# A minibinder on the helical surface of an Arc family DNA-binding protein

The surface covered by the binder centred on a long, alanine-rich helix of an Arc family DNA-binding protein from Stenotrophomonas, and extended over a proline-containing loop to the next helix. The binder was a 91-residue protein with four helices.

Target sequence: MARTDPQVNFRIPAELNERLKEAAAENGRTITAELVQRLEASFRRSVDDEKVVEVVEGLKERLQVTEQHLEVAKAGALTSSAMVTTMIDRAWEGHEPPAHVKRLREASAAVAKLYGEAAAVSGDELSQRAAQLLRFHDSELRTDKEPKKVPGPKKKS

Starting binder sequence: SIIEEADEESRRLFKFLVDAFKNSEEDFNYEEPKRRARKTLSIIAKMSDEEAIELVREIINAFGFEVSEEILKFQAKKEKSNAKFLLKYFE

The two are predicted to dock like this:
């Protein structure tokens, strides 16, 4: 014990004291050292129980975050790949793009396929669906055509 | 963080896209493709949040799966932000 350790005085049942003496003797240390170790273990065991609960709750949270991360990564990869592929196709519509642009389109479509369902959508189908959505939004968002009494994007009260 | 890493990967892909429109072969006129790319990015940047969410939803559904509305909102805002950022490179 360090010379600056506080001293604590208390009474314990005689039977408990005998059990403590026997344990100290078996472990080859003083009754004081045995008591200190058992108190430390008791506090560690209580902390260990709380720590186990914290670890389990932490693992549940990390699992949930990991599942969300996977969904975010899929959503990001698929969306970015669709946009890259579509931008190339729209930009070079009616023309043969240079070789390095073709390689980027192929790489982008391959990334999308990696994160999507196997054989669910080809790169050409991806481009056509994204292009249709972009053309639909272009047509619907511009003033080139009047919608038939459909609420506009303007929100005025 | 995991979300920051995914965002960085997406920006890297768009950087490759920008580089693809820079002159690397003398026989190609990149001005019309750049103009068309700028128009597409402008459409995306100007979408309402709801319109961008629907665009992202339709794209993700085309790959055969669905994600939570929270992820759709997150990704839609990210695509609009990316579009605004990328417009600087197509002007």
């Amino acid at each position: 014990m360090a010379r600056t350790d506080p001293q604590v005085n208390f009474r314990i049942p005689a039977e408990l004291n005998e059990r403590l003496k026997e344990a100290a003797a078996e472990n080859g240390r003083t009754i004081t050292a045995e008591l200190v170790q058992r108190l430390e273990a008791s506090f560690r065991r209580s902390v260990d129980d709380e720590k186990v609960v914290e670890v389990v709750e932490g693992l549940k949270e990390r699992l949930q975050v990991t599942e969300q991360h996977l969904e975010v990564a899929k959503a990001g990869a698929l969306t970015s790949s669709a946009m890259v592929t579509t931008m190339i196709d729209r930009a070079w519509e009616g023309h043969e793009p240079p070789a390095h642009v073709k390689r980027l389109r192929e790489a982008s479509a391959a990334v999308a396929k990696l994160y999507g369902e196997a054989a669910a959508v080809s790169g050409d189908e991806l481009s056509q669906r994204a292009a249709q959505l972009l053309r639909f939004h272009d047509s619907e968002l511009r003033t080139d055509k009047e919608p038939k009494k459909v609420p506009g994007p303007k929100k005025k009260s | 963080s995991i979300i920051e890493e995914a965002d960085e990967e997406s920006r890297r892909l768009f950087k490759f896209l920008v580089d693809a429109f820079k002159n690397s072969e003398e026989d190609f006129n990149y001005e019309e493709p750049k103009r068309r790319a700028r128009k597409t990015l402008s459409i995306i940047a100007k979408m309402s949040d709801e319109e961008a969410i629907e665009l992202v939803r339709e794209i993700i559904n085309a790959f055969g799966f669905e994600v939570s509305e929270e992820i759709l909102k997150f990704q839609a805002k990210k695509e609009k932000s990316n579009a605004k950022f990328l417009l600087k490179y197509f002007e």

All structures were modelled, and computation alone, without measurement, decided whether a mutation strengthened, weakened or maintained binding. Each step introduced two mutations into the current lead, the best binder up to that point, and was compared with it.

## The binder's first two helices and its loops

Step 1 introduced L17M and F21M into helix 1 of the starting binder. L17 had rested against target V84, M87, I88 and L104, and F21 against target A91. Predicted affinity was essentially unchanged, and the starting design remained the current lead. M17 kept all those partners except I88, whereas M21 made no lasting contact. Flexible, nonpolar methionine was probably an adequate substitute for leucine that offered nothing extra.

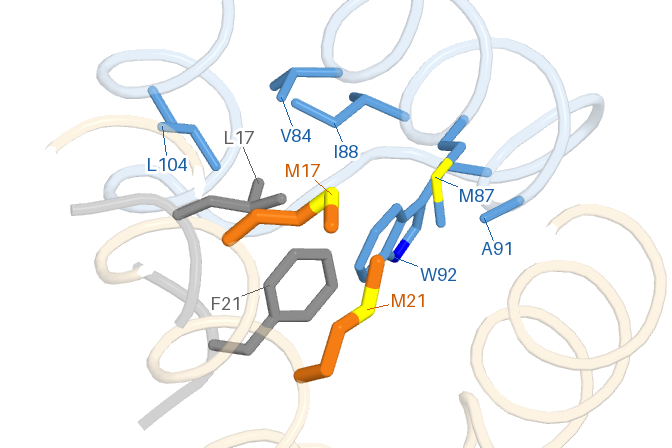
L17M and F21M are shown with target V84, M87, I88, A91 and L104, with old side chains in gray, new ones in orange and target residues in blue. These views use one predicted model apiece and draw its polar contacts as dashes; some don't hold up in repeat predictions, and the text doesn't count them.

Step 2 combined S10M in helix 1 with A37L in helix 2. S10 had hydrogen-bonded to target S80, and A37 had only grazed target M87. The pair was predicted to improve binding and was carried forward. M10 lay against target A77 and S80, and L37 made full contact with M87. Added nonpolar packing plausibly outweighed the lost hydrogen bond, although the two contributions could not be separated.

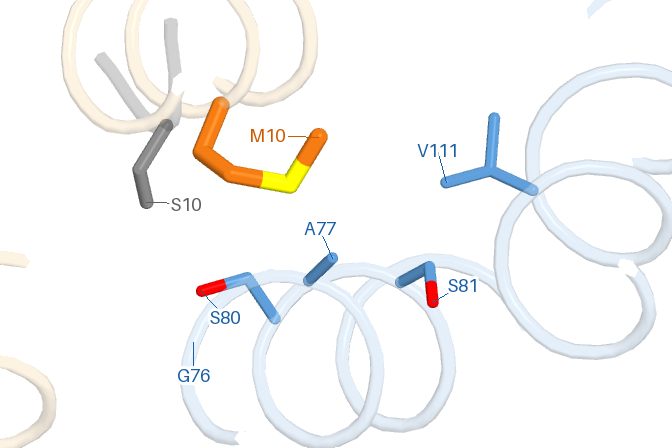
S10M is shown beside target G76, A77, S80, S81 and V111.

Step 3 altered two loop residues through M47N and G64A. M47 had leaned on target H137, while G64 had scarcely reached target E117. Predicted affinity fell sharply, and both mutations were discarded. The variant could not be placed reliably on the target, so its contacts were unknown. Losing methionine's packing may have mattered, as may replacing glycine, which permits loop conformations that alanine disfavors.

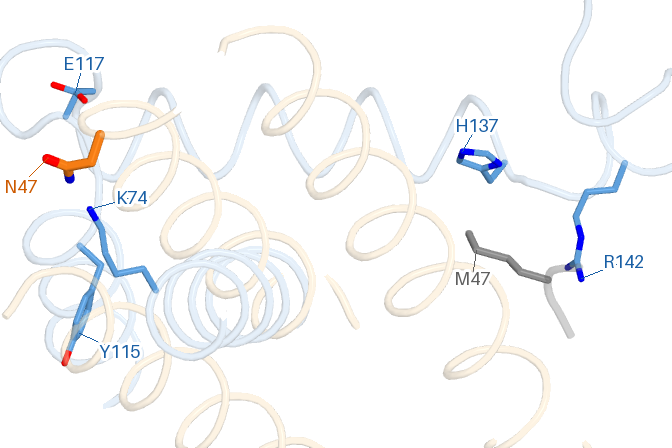
M47N is overlaid on the earlier pose, near target K74, Y115, E117, H137 and R142.

In step 4, the loop mutation E25P accompanied R36V in helix 2. E25 had brushed target P98 and H100, while R36 had touched target A91 and hydrogen-bonded to the backbone of R90, A91 and E93. The variant underperformed in silico and was set aside. P25 met target H100 and V36 lay against target R90 and A91, but the hydrogen bonds were gone. Arginine suits the exposed carbonyls at the end of a helix, so its removal was a likely cost.

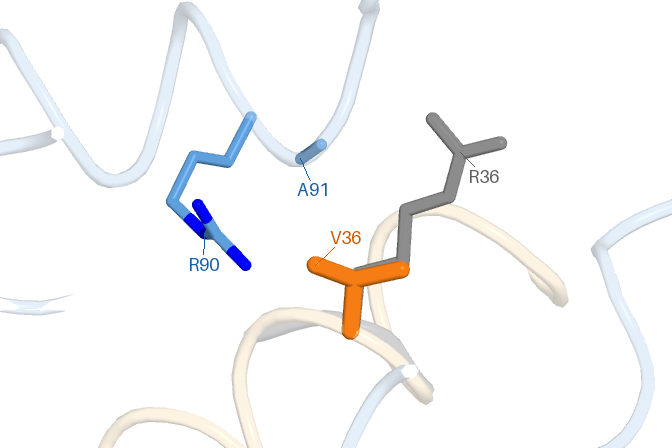
R36V is shown with target R90 and A91, the old binder overlaid on the new pose.

## Along the target helix from H69 to W92

Step 5 paired A6V in helix 1 with L55Y in helix 3. A6 had contacted target A73, and L55 had contacted target M83 and L133. By the model, this variant was more likely to bind, and it became the current lead. The binder shifted on the target, with V6 reaching A77 as well as A73, and Y55 keeping M83 while hydrogen-bonding to target R90. Fuller coverage of the alanines, the tyrosine's polar contact and the shift itself could each have contributed.

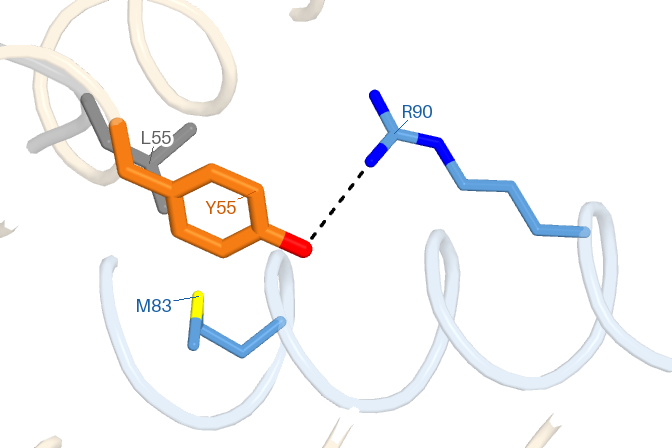
L55Y is shown with target M83 and R90, the old binder overlaid on the new pose.

Step 6 made I2E in helix 1 and I60L in helix 3. I2 had sat against target H69 and A73, and I60 had lightly touched target L78 and T79. These mutations were predicted to impair binding and were not kept. L60 settled against L78, but E2 lost the isoleucine's contacts and lay near target D124. Repulsion between the two acidic side chains probably compounded the lost packing.

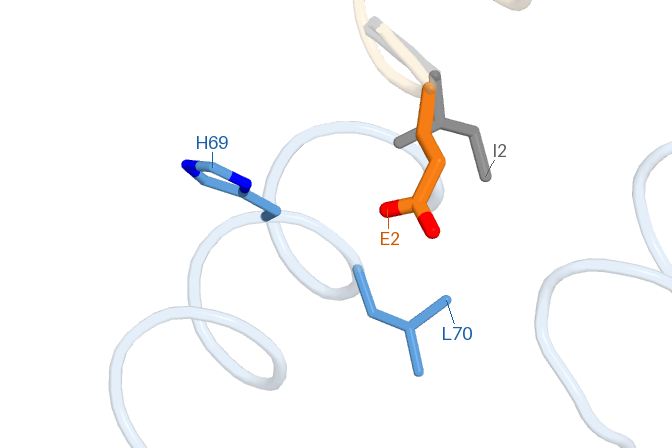
I2E is shown near target H69 and L70.

Step 7 placed P33F and R36M together in helix 2. P33 had nestled against target A91 and W92, while R36 had touched A91 and bonded to the backbone of target A91 and E93. The variant was far less likely to bind, by the model, and the current lead stood. No dependable binding geometry emerged. Methionine could not supply arginine's hydrogen bonds, and phenylalanine may have been too large for the proline's place.

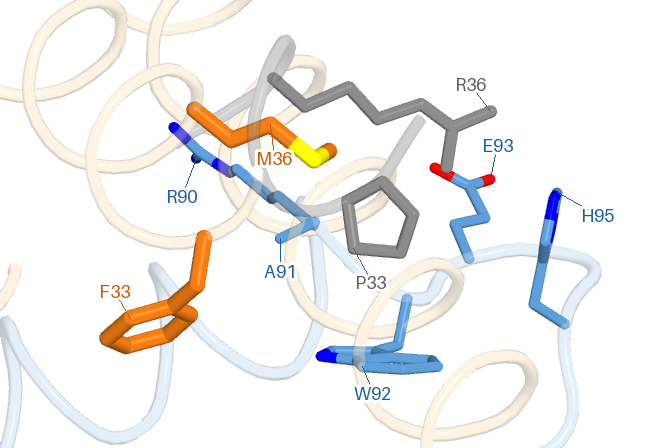
P33F and R36M are overlaid on the earlier pose, beside target R90, A91, W92, E93 and H95.

Step 8 trimmed two aromatic residues, with Y30F in helix 2 and F74V in helix 4. Y30 had contacted target W92, P98 and H100, and F74 had covered target V72. The variant performed about as well in silico as the current lead, which was retained. F30 preserved all the tyrosine's partners, suggesting that the ring mattered more than the hydroxyl. V74 had no persistent contact, a loss perhaps offset by a new hydrogen bond from binder E25 to target H100.

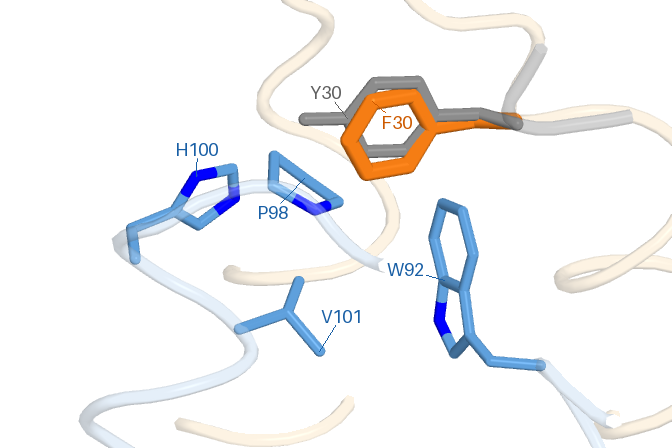
Y30F is shown among target W92, P98, H100 and V101.

Step 9 combined I59F in helix 3 with Q75K in helix 4. Both original residues had faced the long target helix, I59 at A82, M83 and T86, and Q75 at A75, G76 and T79. The pair was predicted to impair binding severely and was dropped. The modelled complex was too uncertain for contacts to be assigned. A bulky ring or a poorly solvated charge might have disrupted this closely packed face.

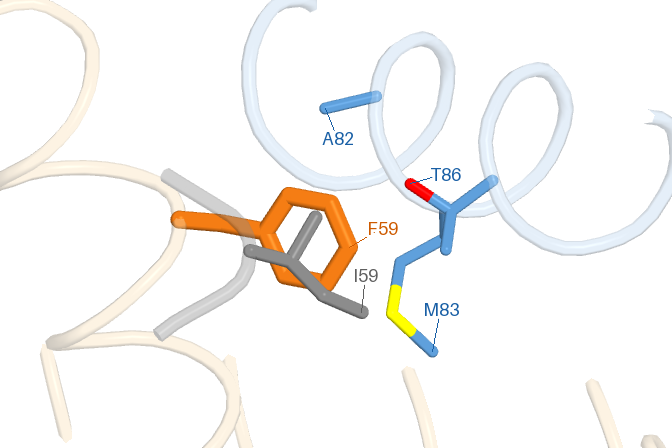
I59F is overlaid on the earlier pose, against target A82, M83 and T86.

Step 10 introduced T40K in helix 2 and Y55W in helix 3. T40 had only skimmed target M87, whereas Y55 had rested on target M83 and hydrogen-bonded to R90. Predicted affinity fell, so neither mutation was adopted. K40 reached M87 and W55 kept M83, but the bond to R90 disappeared. This was consistent with a useful role for the tyrosine hydroxyl, although the added lysine could also have been responsible.

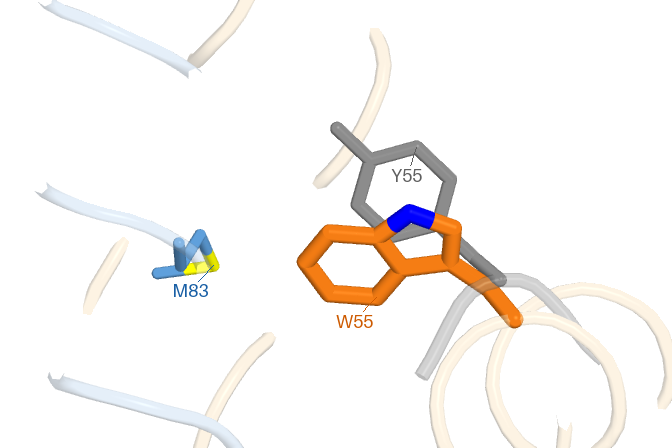
Y55W is shown next to target M83.

In step 11, P33W in helix 2 was paired with E79Q in helix 4. P33 had adjoined target A91 and W92, while E79 had touched target T79 and M83 and hydrogen-bonded to S80. The variant underperformed by a wide margin in silico and was discarded. Q79 reproduced the glutamate's contacts, but W33 kept only W92, binder F28 lost target P97, and binder Y30 lost target W92 and P98. Taken with step 7, this suggested that a large ring at position 33 disturbed neighboring packing, though neither step tested it alone.

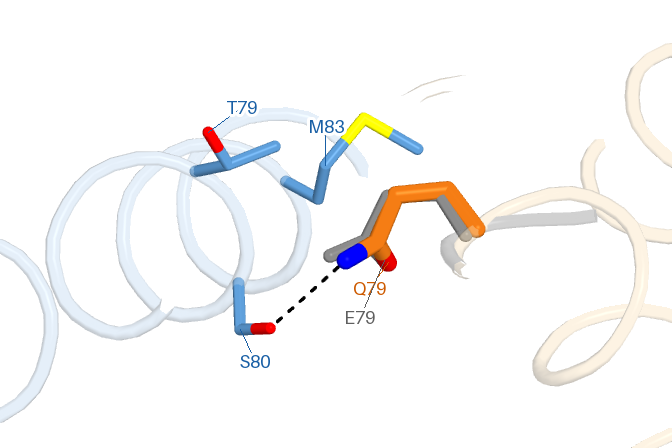
E79Q is shown with target T79, S80 and M83.

## The binder's first and fourth helices

Step 12 made V6I and F16Y, both in helix 1. V6 had lain across target A73 and A77, and F16 had made only marginal contact with target L104. Predicted affinity rose, and the variant became the current lead. I6 touched target A73 and Y115, and Y16 closed onto L104. Nearby, binder I3 gained target L70 and A73 as binder I2 withdrew from H69 and A73. The slightly larger side chains may have fitted the surface better, with the credit belonging to the pair.

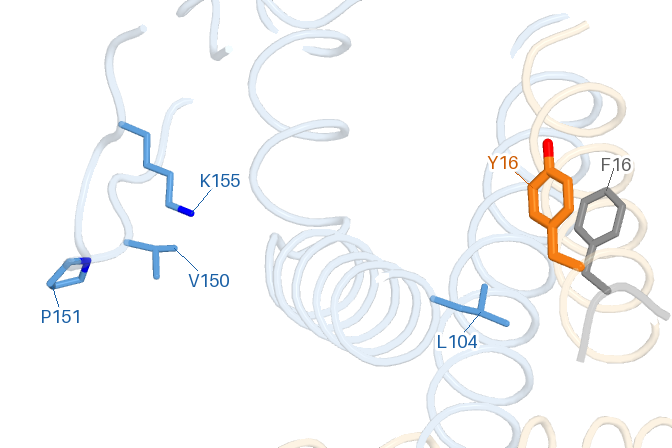
F16Y is shown with target L104, V150, P151 and K155.

Step 13 joined the loop mutation N29G to Q75I in helix 4. N29 had grazed target W92, while Q75 had covered target A75, G76 and T79 and hydrogen-bonded to the backbone of V72. By the model, the variant was less likely to bind, and it was not retained. G29 just reached target G152 and P153, and I75 preserved the glutamine's packing without its hydrogen bond. That loss, along with the separation of binder I59 from target A82 and T86, offered a plausible explanation.

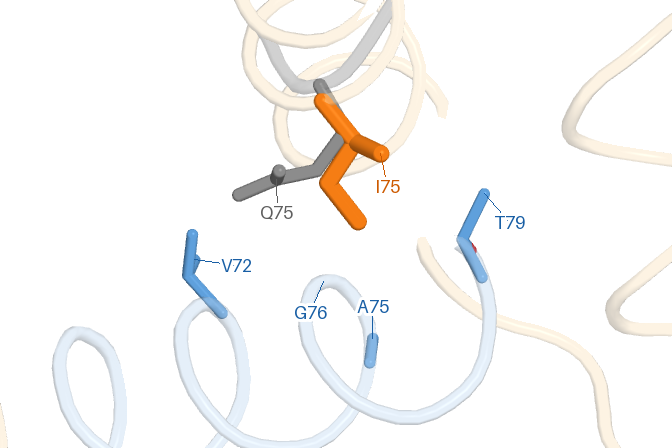
Q75I is shown against target V72, A75, G76 and T79.

Step 14 introduced I6L and M10Q into helix 1, where I6 had contacted target A73 and Y115, and M10 had rested on target A77. The mutations were predicted to impair binding, leaving the current lead in place. L6 kept the same partners, while Q10 left A77 and hydrogen-bonded to target S80 and the G76 backbone. As with the original serine, polar contacts here may have been worth less than methionine's packing. Altered branching at position 6 could also have contributed, since binder I3 lost target A73.

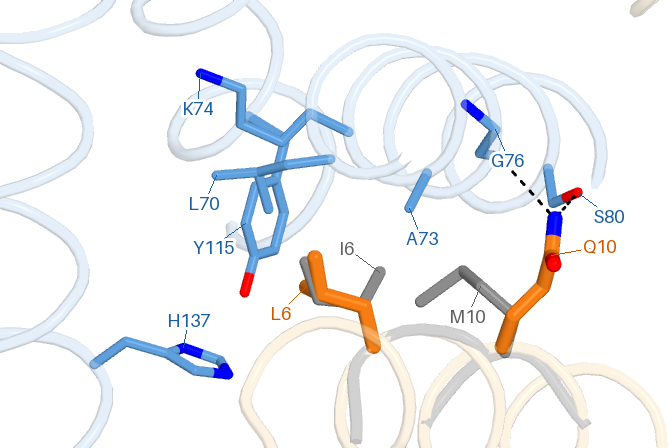
I6L and M10Q are shown with target A73, G76, S80 and Y115.

## The end of binder helix 3 and the loops

Step 15 combined the loop mutation D27H with F63Y in helix 3. D27 had no regular partner, whereas F63 had bridged two target helices through A82, T85, A109 and A112. Predicted affinity declined, and the pair was rejected. H27 remained unengaged, and Y63 kept A82 and A112 but exchanged T85 and A109 for target L78. The largely nonpolar groove probably accommodated the added hydroxyl poorly.

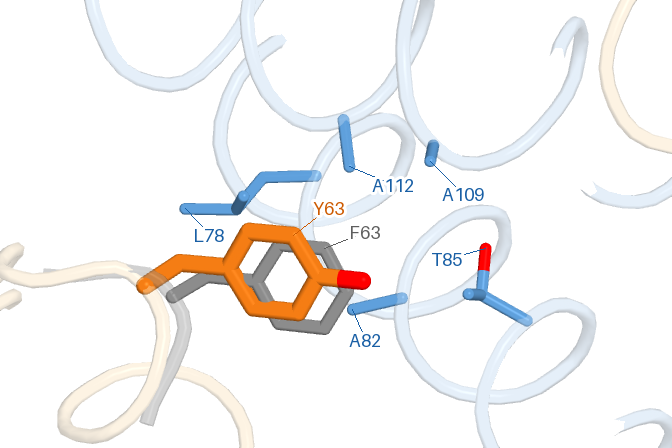
F63Y is shown among target L78, A82, T85, A109 and A112.

Step 16 made E66K and V67A in the loop after helix 3. E66 had formed no stable contact, and V67 had lightly brushed target A75 and L78. The variant underperformed in silico and was not carried forward. Neither new residue engaged the target steadily, so direct contacts did not explain the result. An indirect effect was possible, because binder I59, I60 and F63 lost target T86, T79 and A109, respectively.

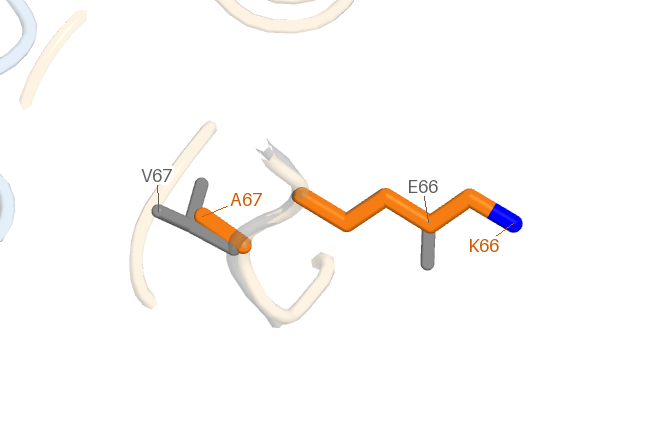
E66K and V67A are shown with no target residue near enough to be drawn.

## The interface as a whole

The best design came from step 12 and differed from the start by A6I, S10M, F16Y, A37L and L55Y. It far outperformed the starting binder in silico, and its interface was predicted with confidence.

Final binder sequence: SIIEEIDEEMRRLFKYLVDAFKNSEEDFNYEEPKRRLRKTLSIIAKMSDEEAIEYVREIINAFGFEVSEEILKFQAKKEKSNAKFLLKYFE

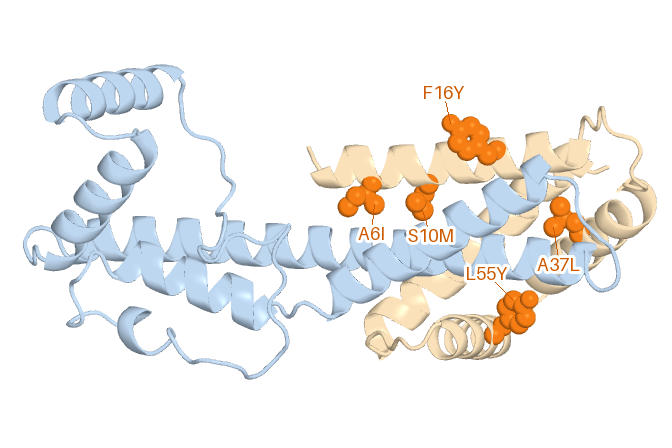
The whole final complex is shown with the target in pale blue, the binder in pale orange and the side chains that differ from the start as orange spheres.

The predictions favored broad nonpolar coverage of the long target helix. Binder I3, I6 and M10 covered the stretch from target H69 to A77, while binder L13, F14, L17, L37, L41 and I59 covered that from S80 to I88. Aromatic rings suited the flanks, with binder Y16 on target L104, F28 and Y30 around target P98, and F63 between the two target helices. The favored polar groups had specific partners: binder R36 with the backbone of target A91 and E93, Y55 with target R90, and Q75 with the backbone of target V72.

Because mutations came in pairs, preferences at single positions remained inferences. Within that limit, the predictions favored keeping those hydrogen-bonding side chains and the binder's loops around positions 47 and 64 to 67. They also favored avoiding large rings at binder positions 33 and 59, a polar residue at 10, a hydroxyl on the ring at 63, and negative charge near target D124.